Researcher: An aspartate sits amid the helical site on our target, a bacterial DUF1330 domain-containing protein.

The target sequence is: MKAYWIALYKRIDSQENLKNYGAKVTGIIKSYGGKPLVRGGKFETLEGETYPRTVIWEFPNYEQAMKCHDSKEYQDGWAIARDTTERNLQIVEGFSTE

The starting minibinder is: GKKYSKEEVMDMLVNYYKKHSKRLGPIAEAFKELYKKTGGKFTKEEFKEKLLEEAKKKPEAEAEALKFAAKHPEKYKERFMESYKEFLKKYQ

The two are predicted to dock like this:
């Protein structure tokens, strides 16, 4: 089953740090089979708290998404933006679309 | 002269992951305990056993992270060994 990496950004204090984080980790995420579905696209908050940026990656399965998140290379990249960013990050297993 | 002992640097590594990752914190603690007990000379199989042992003692969320790492003990051992080497370079 596919898995979905869903990041909801609550606060971004440094656009530069977030840009540098993204540049560092995009290849790493792809190397674990990640494919971008949403990367800060146009949005409207219809109910609840506003998140100014949403990022969704699709992974081949839950294990690959989790290995990516826990990898040294990903965590080193996240550290670039971690102290200037607040987000919720969740990895969620999908269900069959076949 | 070095600023921090090897044991102090290991504590810094564990505290870093406890602060910044709900998943990697418990795994880093298991790594430290086994490293301390064995002087850093343990196999991936010994690390797997340690991770599963700690999973039995932890609340469900931490236990799941420890069990996941136990499915991939070589990868997690290598990543923490590499992280520790970097911390030693930086702080020792």
């Amino acid at each position: 089953m596919k898995a979905y990496w869903i990041a909801l950004y609550k606060r971004i204090d440094s656009q530069e740090n977030l840009k540098n984080y993204g540049a560092k980790v995009t290849g790493i995420i792809k190397s674990y089979g990640g494919k971008p579905l949403v990367r800060g696209g146009k949005f409207e908050t219809l109910e609840g708290e506003t998140y100014p940026r949403t990022v969704i990656w699709e992974f081949p399965n839950y294990e690959q998404a989790m290995k990516c998140h826990d990898s040294k290379e990903y965590q080193d990249g996240w550290a670039i933006a971690r102290d200037t960013t607040e987000r919720n990050l969740q990895i969620v297993e999908g269900f069959s679309t076949e | 002269g070095k600023k921090y002992s090897k044991e102090e640097v290991m504590d810094m590594l564990v505290n870093y992951y406890k602060k910044h990752s709900k998943r990697l914190g418990p795994i880093a603690e298991a790594f430290k305990e086994l490293y301390k007990k064995t002087g850093g000379k343990f196999t991936k199989e010994e690390f797997k056993e340690k991770l599963l042992e700690e999973a039995k003692k932890k609340p469900e969320a931490e236990a799941e992270a420890l069990k996941f790492a136990a499915k991939h003990p070589e990868k997690y051992k290598e990543r923490f060994m590499e992280s520790y080497k970097e911390f030693l370079k930086k702080y020792q």

How do they meet?

Modeller: All structures and binding effects here come from computation, with nothing measured. That aspartate, target D70, forms a salt bridge with binder R23, hydrogen-bonds to binder Y76 and touches binder L24. Binder helix 1 reaches target R82, helix 4 lies against target E63, M66 and K67, and helix 5 meets target K72. Each round mutates the best binder so far, the parent sequence.

Researcher: What do R79N and S83Y in helix 5 do?

Modeller: Predicted binding is much weaker. Arginine hydrogen-bonds to the backbone of target D70 and S71, which the shorter asparagine hardly reaches. The new tyrosine engages target K72, apparently without compensating.

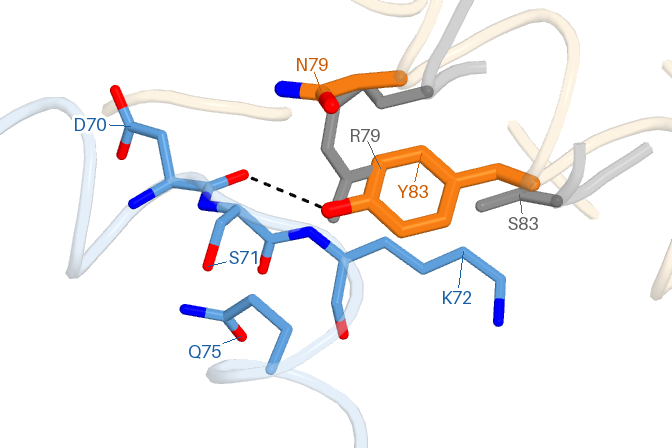
R79N and S83Y beside target D70, S71 and K72, with old side chains gray, new ones orange and target residues blue. Each close-up shows one of several predicted models, with close polar atoms joined by dashes; a bond that most other predictions lack is treated as absent in the text.

Researcher: And L24K in helix 2?

Modeller: It is predicted to diminish binding sharply. Leucine rests against target D70 and Q75, whereas the lysine variant has no reliable placement. Despite the nearby acid, this spot seems to prefer a nonpolar side chain.

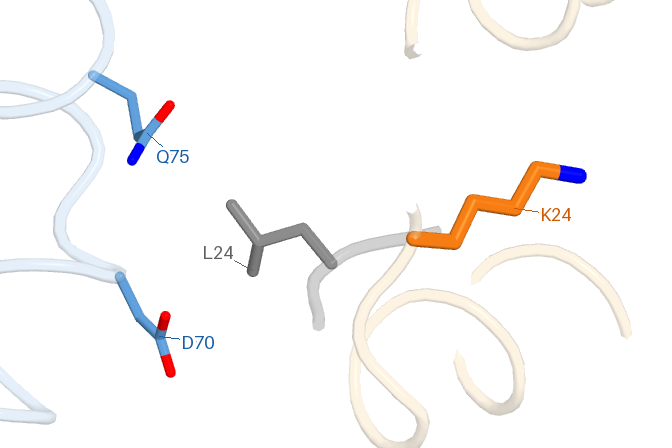
L24K overlaid on the parent pose, near target D70 and Q75.

Researcher: What about G25A in helix 2 with R79H?

Modeller: Predicted binding is stronger, and both enter the parent sequence. Histidine keeps the bond to target D70's backbone and the contact with target K72. Binder R23 gains packing against target D70, though binder K75 loses its bond to target Y32. Position 25 makes no lasting contact either way; alanine may steady the helix, but the credit cannot be divided.

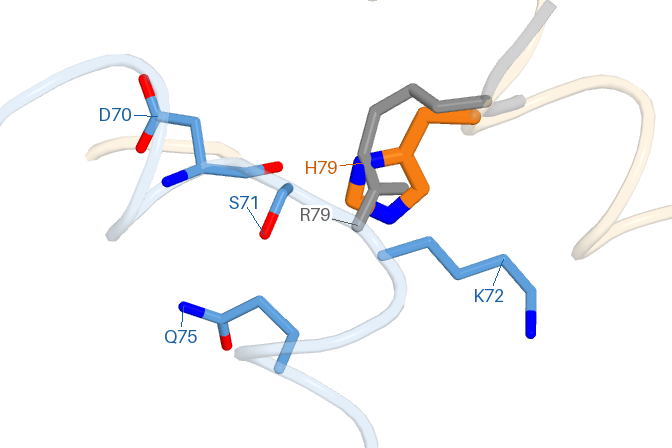
R79H beside target D70, S71 and K72.

Researcher: How do Y16N in helix 1 and F68W in helix 4 fare?

Modeller: They greatly diminish predicted binding. Asparagine loses tyrosine's hydrogen bond to target R82. The bulkier tryptophan trades target K67 for Y62, and binder K71 loses a salt bridge to target E63. Either mutation could be responsible.

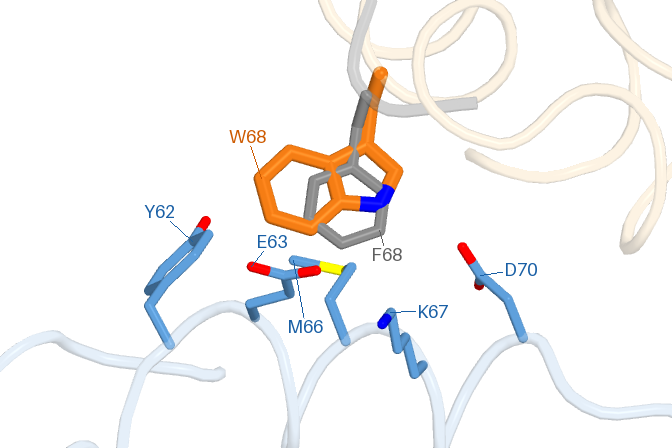
F68W among target Y62, E63, M66 and K67.

Researcher: And H72D, in the loop after helix 4?

Modeller: Predicted binding is essentially unchanged, so the parent sequence stays. Packing against target K67 becomes a salt bridge, perhaps an even trade because pairing charges means shedding water.

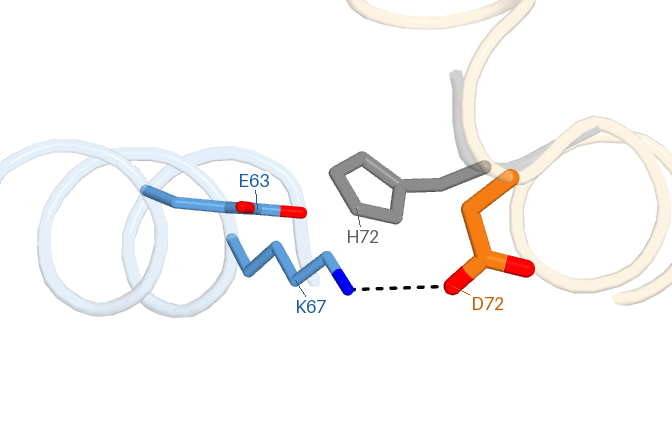
H72D near target E63 and K67.

Researcher: What happens with K75M and H79M in helix 5?

Modeller: The pair is predicted to boost binding and is carried forward. Where lysine has no steady contact, M75 lies against target K67 and D70. M79 gives up a hydrogen bond and nestles against target S71 and K72. Flexible, nonpolar methionine plausibly suits the carbon portions of these polar residues. Binder Y16 also switches its bond from target R82 to D76, while binder K19 meets target R82.

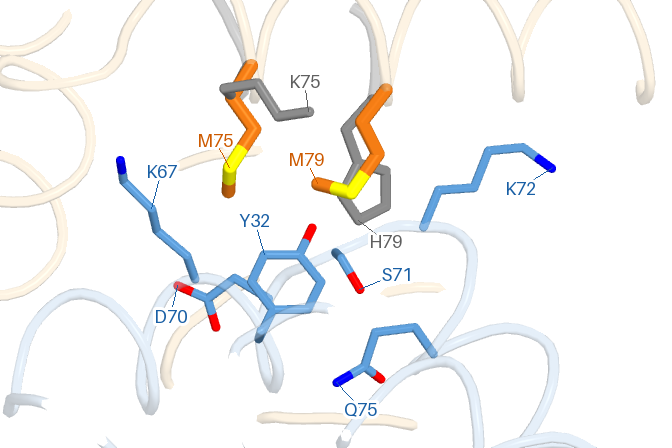
K75M and H79M along target K67, D70, S71 and K72.

Researcher: What of R23L in helix 2 with Y76F in helix 5?

Modeller: Predicted binding is far weaker, with no dependable pose. The pair removes the charge and the hydroxyl that engage target D70, suggesting that this carboxylate needs polar partners.

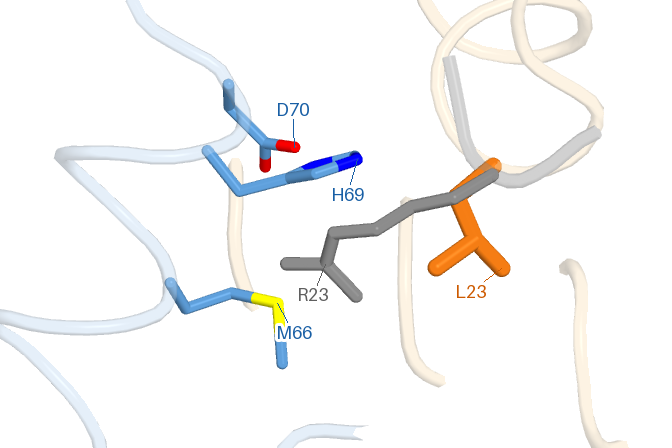
R23L overlaid on the parent pose, near target M66, H69 and D70.

Researcher: And F68I with E82M in helix 5?

Modeller: Binding is expected to be much weaker. In the parent sequence, F68 spans target E63, M66 and K67, and E82 touches target K72. Losing the broad ring or the acid may matter, but the new complex is too uncertain to tell.

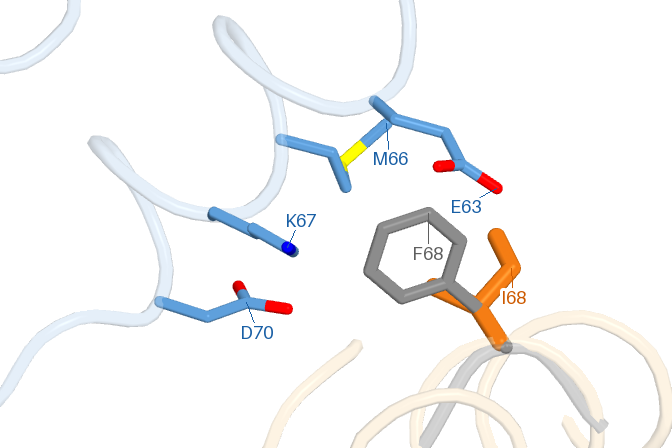
F68I overlaid on the parent pose, near target E63, M66 and K67.

Researcher: How about K19D in helix 1 with M79L?

Modeller: Together they are predicted to diminish binding greatly. Position 19 exchanges a like-charge contact with target R82 for a backbone hydrogen bond, which looks favorable. However, leucine shifts from target K72 toward K67 and D70, and binder H20 loses its hold on target Q75 and A79. Those losses may dominate.

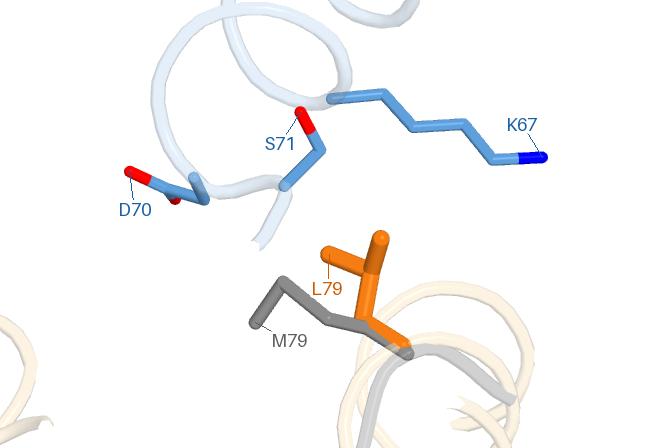
M79L near target K67, D70 and S71, with the old binder overlaid on the new pose.

Researcher: What does Y16Q do alone?

Modeller: Predicted binding holds about level, and the parent sequence keeps tyrosine. Glutamine gives up target D76 and A79 and only grazes R82, so those contacts seem dispensable. That casts suspicion on F68W in the earlier pair, although both the substitution and the parent sequence differ.

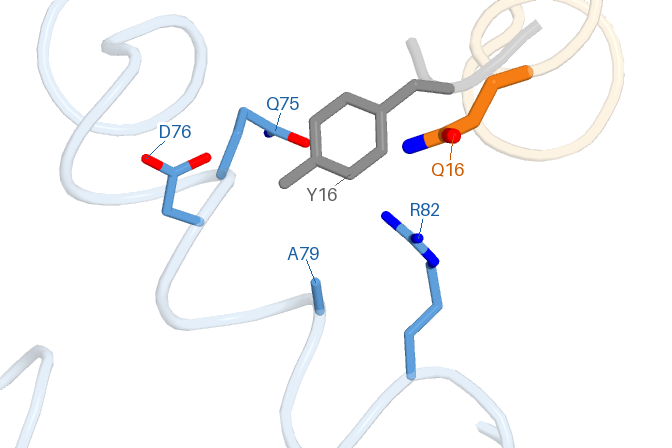
Y16Q near target D76, A79 and R82.

Researcher: And K19Y with L24D?

Modeller: Predicted binding is much weaker, and no trustworthy arrangement emerges. Aspartate would replace leucine's packing with a negative charge beside target D70, a plausible cause, though replacing the lysine beside target R82 may contribute.

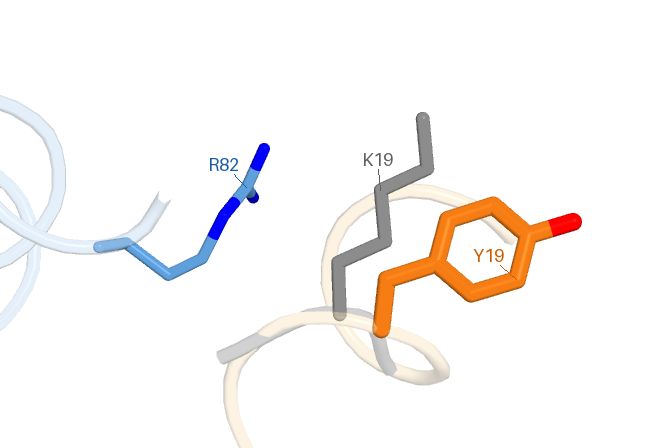
K19Y overlaid on the parent pose, beside target R82.

Researcher: What comes of R23N and M75P?

Modeller: They sharply diminish predicted binding, leaving the pose unresolved. Asparagine cannot reproduce the salt bridge to target D70. Proline replaces the methionine lying against target K67 and D70, and may also distort helix 5.

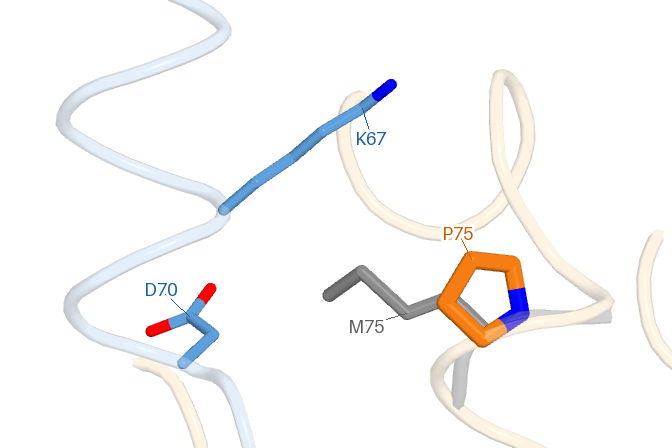
M75P overlaid on the parent pose, near target K67 and D70.

Researcher: And the round with L24E and E82D?

Modeller: Modelled binding is far weaker. Glutamate still touches target D70 but brings like charges together, while the shorter D82 loses target K72. Every charged replacement at binder position 24 fares badly, consistent with a nonpolar preference, though only L24K isolates it.

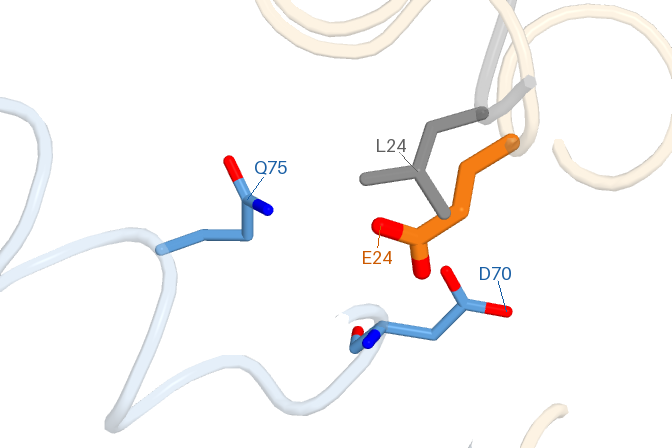
L24E beside target D70 and Q75.

Researcher: What about H20Q in helix 1?

Modeller: It is predicted to boost binding and joins the parent sequence. Glutamine keeps histidine's hydrogen bonds to the side chain and backbone of target Q75. It packs less, but adds a bond to target R82 and, through its own backbone, one to target W78. The flexible amide probably fits this polar cluster better.

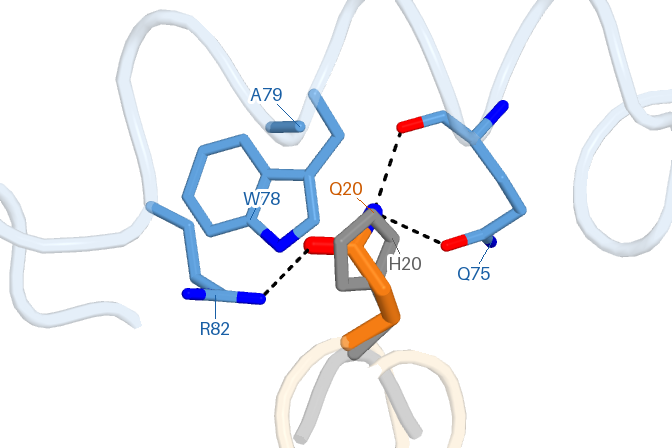
H20Q among target Q75, W78, A79 and R82.

Researcher: How does Y76L fare?

Modeller: Predicted binding is much weaker. Tyrosine's hydrogen bond and packing with target D70 disappear, and the binder adopts a different pose, with leucine against target K30. Tyrosine likely helps set the orientation.

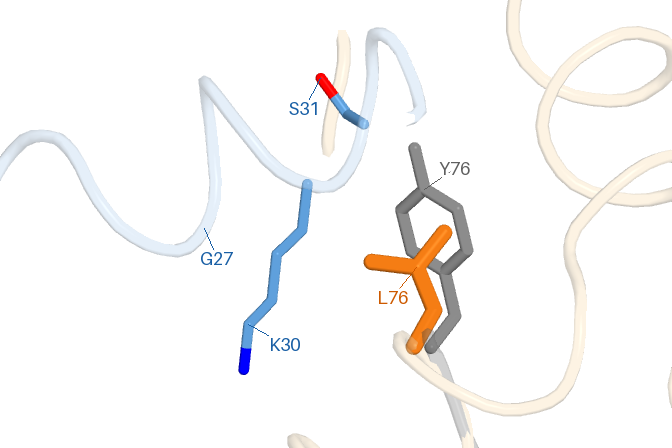
Y76L near target G27, K30 and S31, with the old binder overlaid on the new pose.

Researcher: And S21I, in the loop after helix 1, with E86Y in helix 5?

Modeller: The pair is expected to diminish binding markedly. Serine only brushes target H69, while E86 forms a salt bridge with target K72. Crowding the loop or losing that bridge could explain it, but without a credible pose the cause stays open.

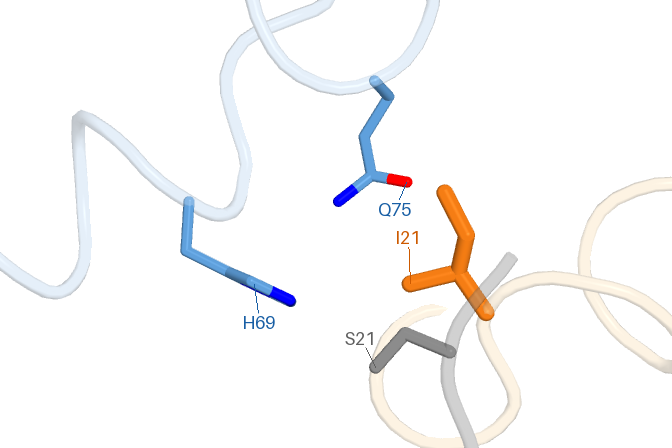
S21I overlaid on the parent pose, near target H69 and Q75.

Researcher: Which design is best overall?

Modeller: The one carrying H20Q, G25A, K75M and R79M, whose predicted binding is far stronger than at the start, with a confidently modelled interface.

Its sequence is: GKKYSKEEVMDMLVNYYKKQSKRLAPIAEAFKELYKKTGGKFTKEEFKEKLLEEAKKKPEAEAEALKFAAKHPEMYKEMFMESYKEFLKKYQ

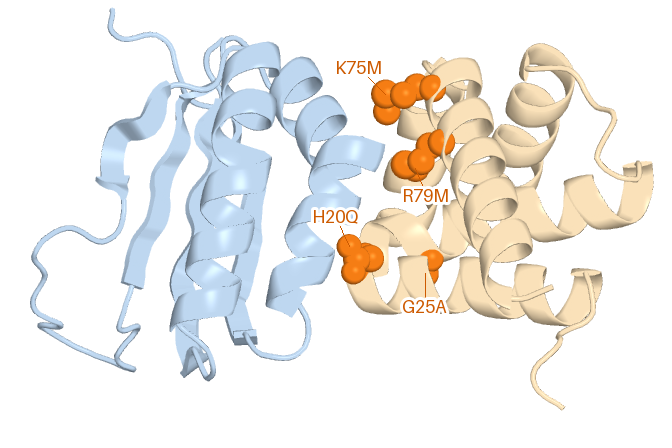
The final complex, with the target pale blue, the binder pale orange and side chains that differ from the start as orange spheres.

Researcher: What does this target want from a binder?

Modeller: The predictions favor surrounding target D70 with an arginine at binder position 23, a nonpolar leucine at 24 and a hydrogen-bonding tyrosine at 76. They favor glutamine at 20 for target Q75, W78 and R82, and methionines at 75 and 79, as a pair, along target K67, S71 and K72. Paired mutations suggest, less firmly, keeping phenylalanine at 68 and the glutamates at 82 and 86 beside target K72. Binder positions 16 and 72 tolerate some change. The predictions argue against charge at 24, removing the polar partners of target D70 and, more tentatively, proline in helix 5.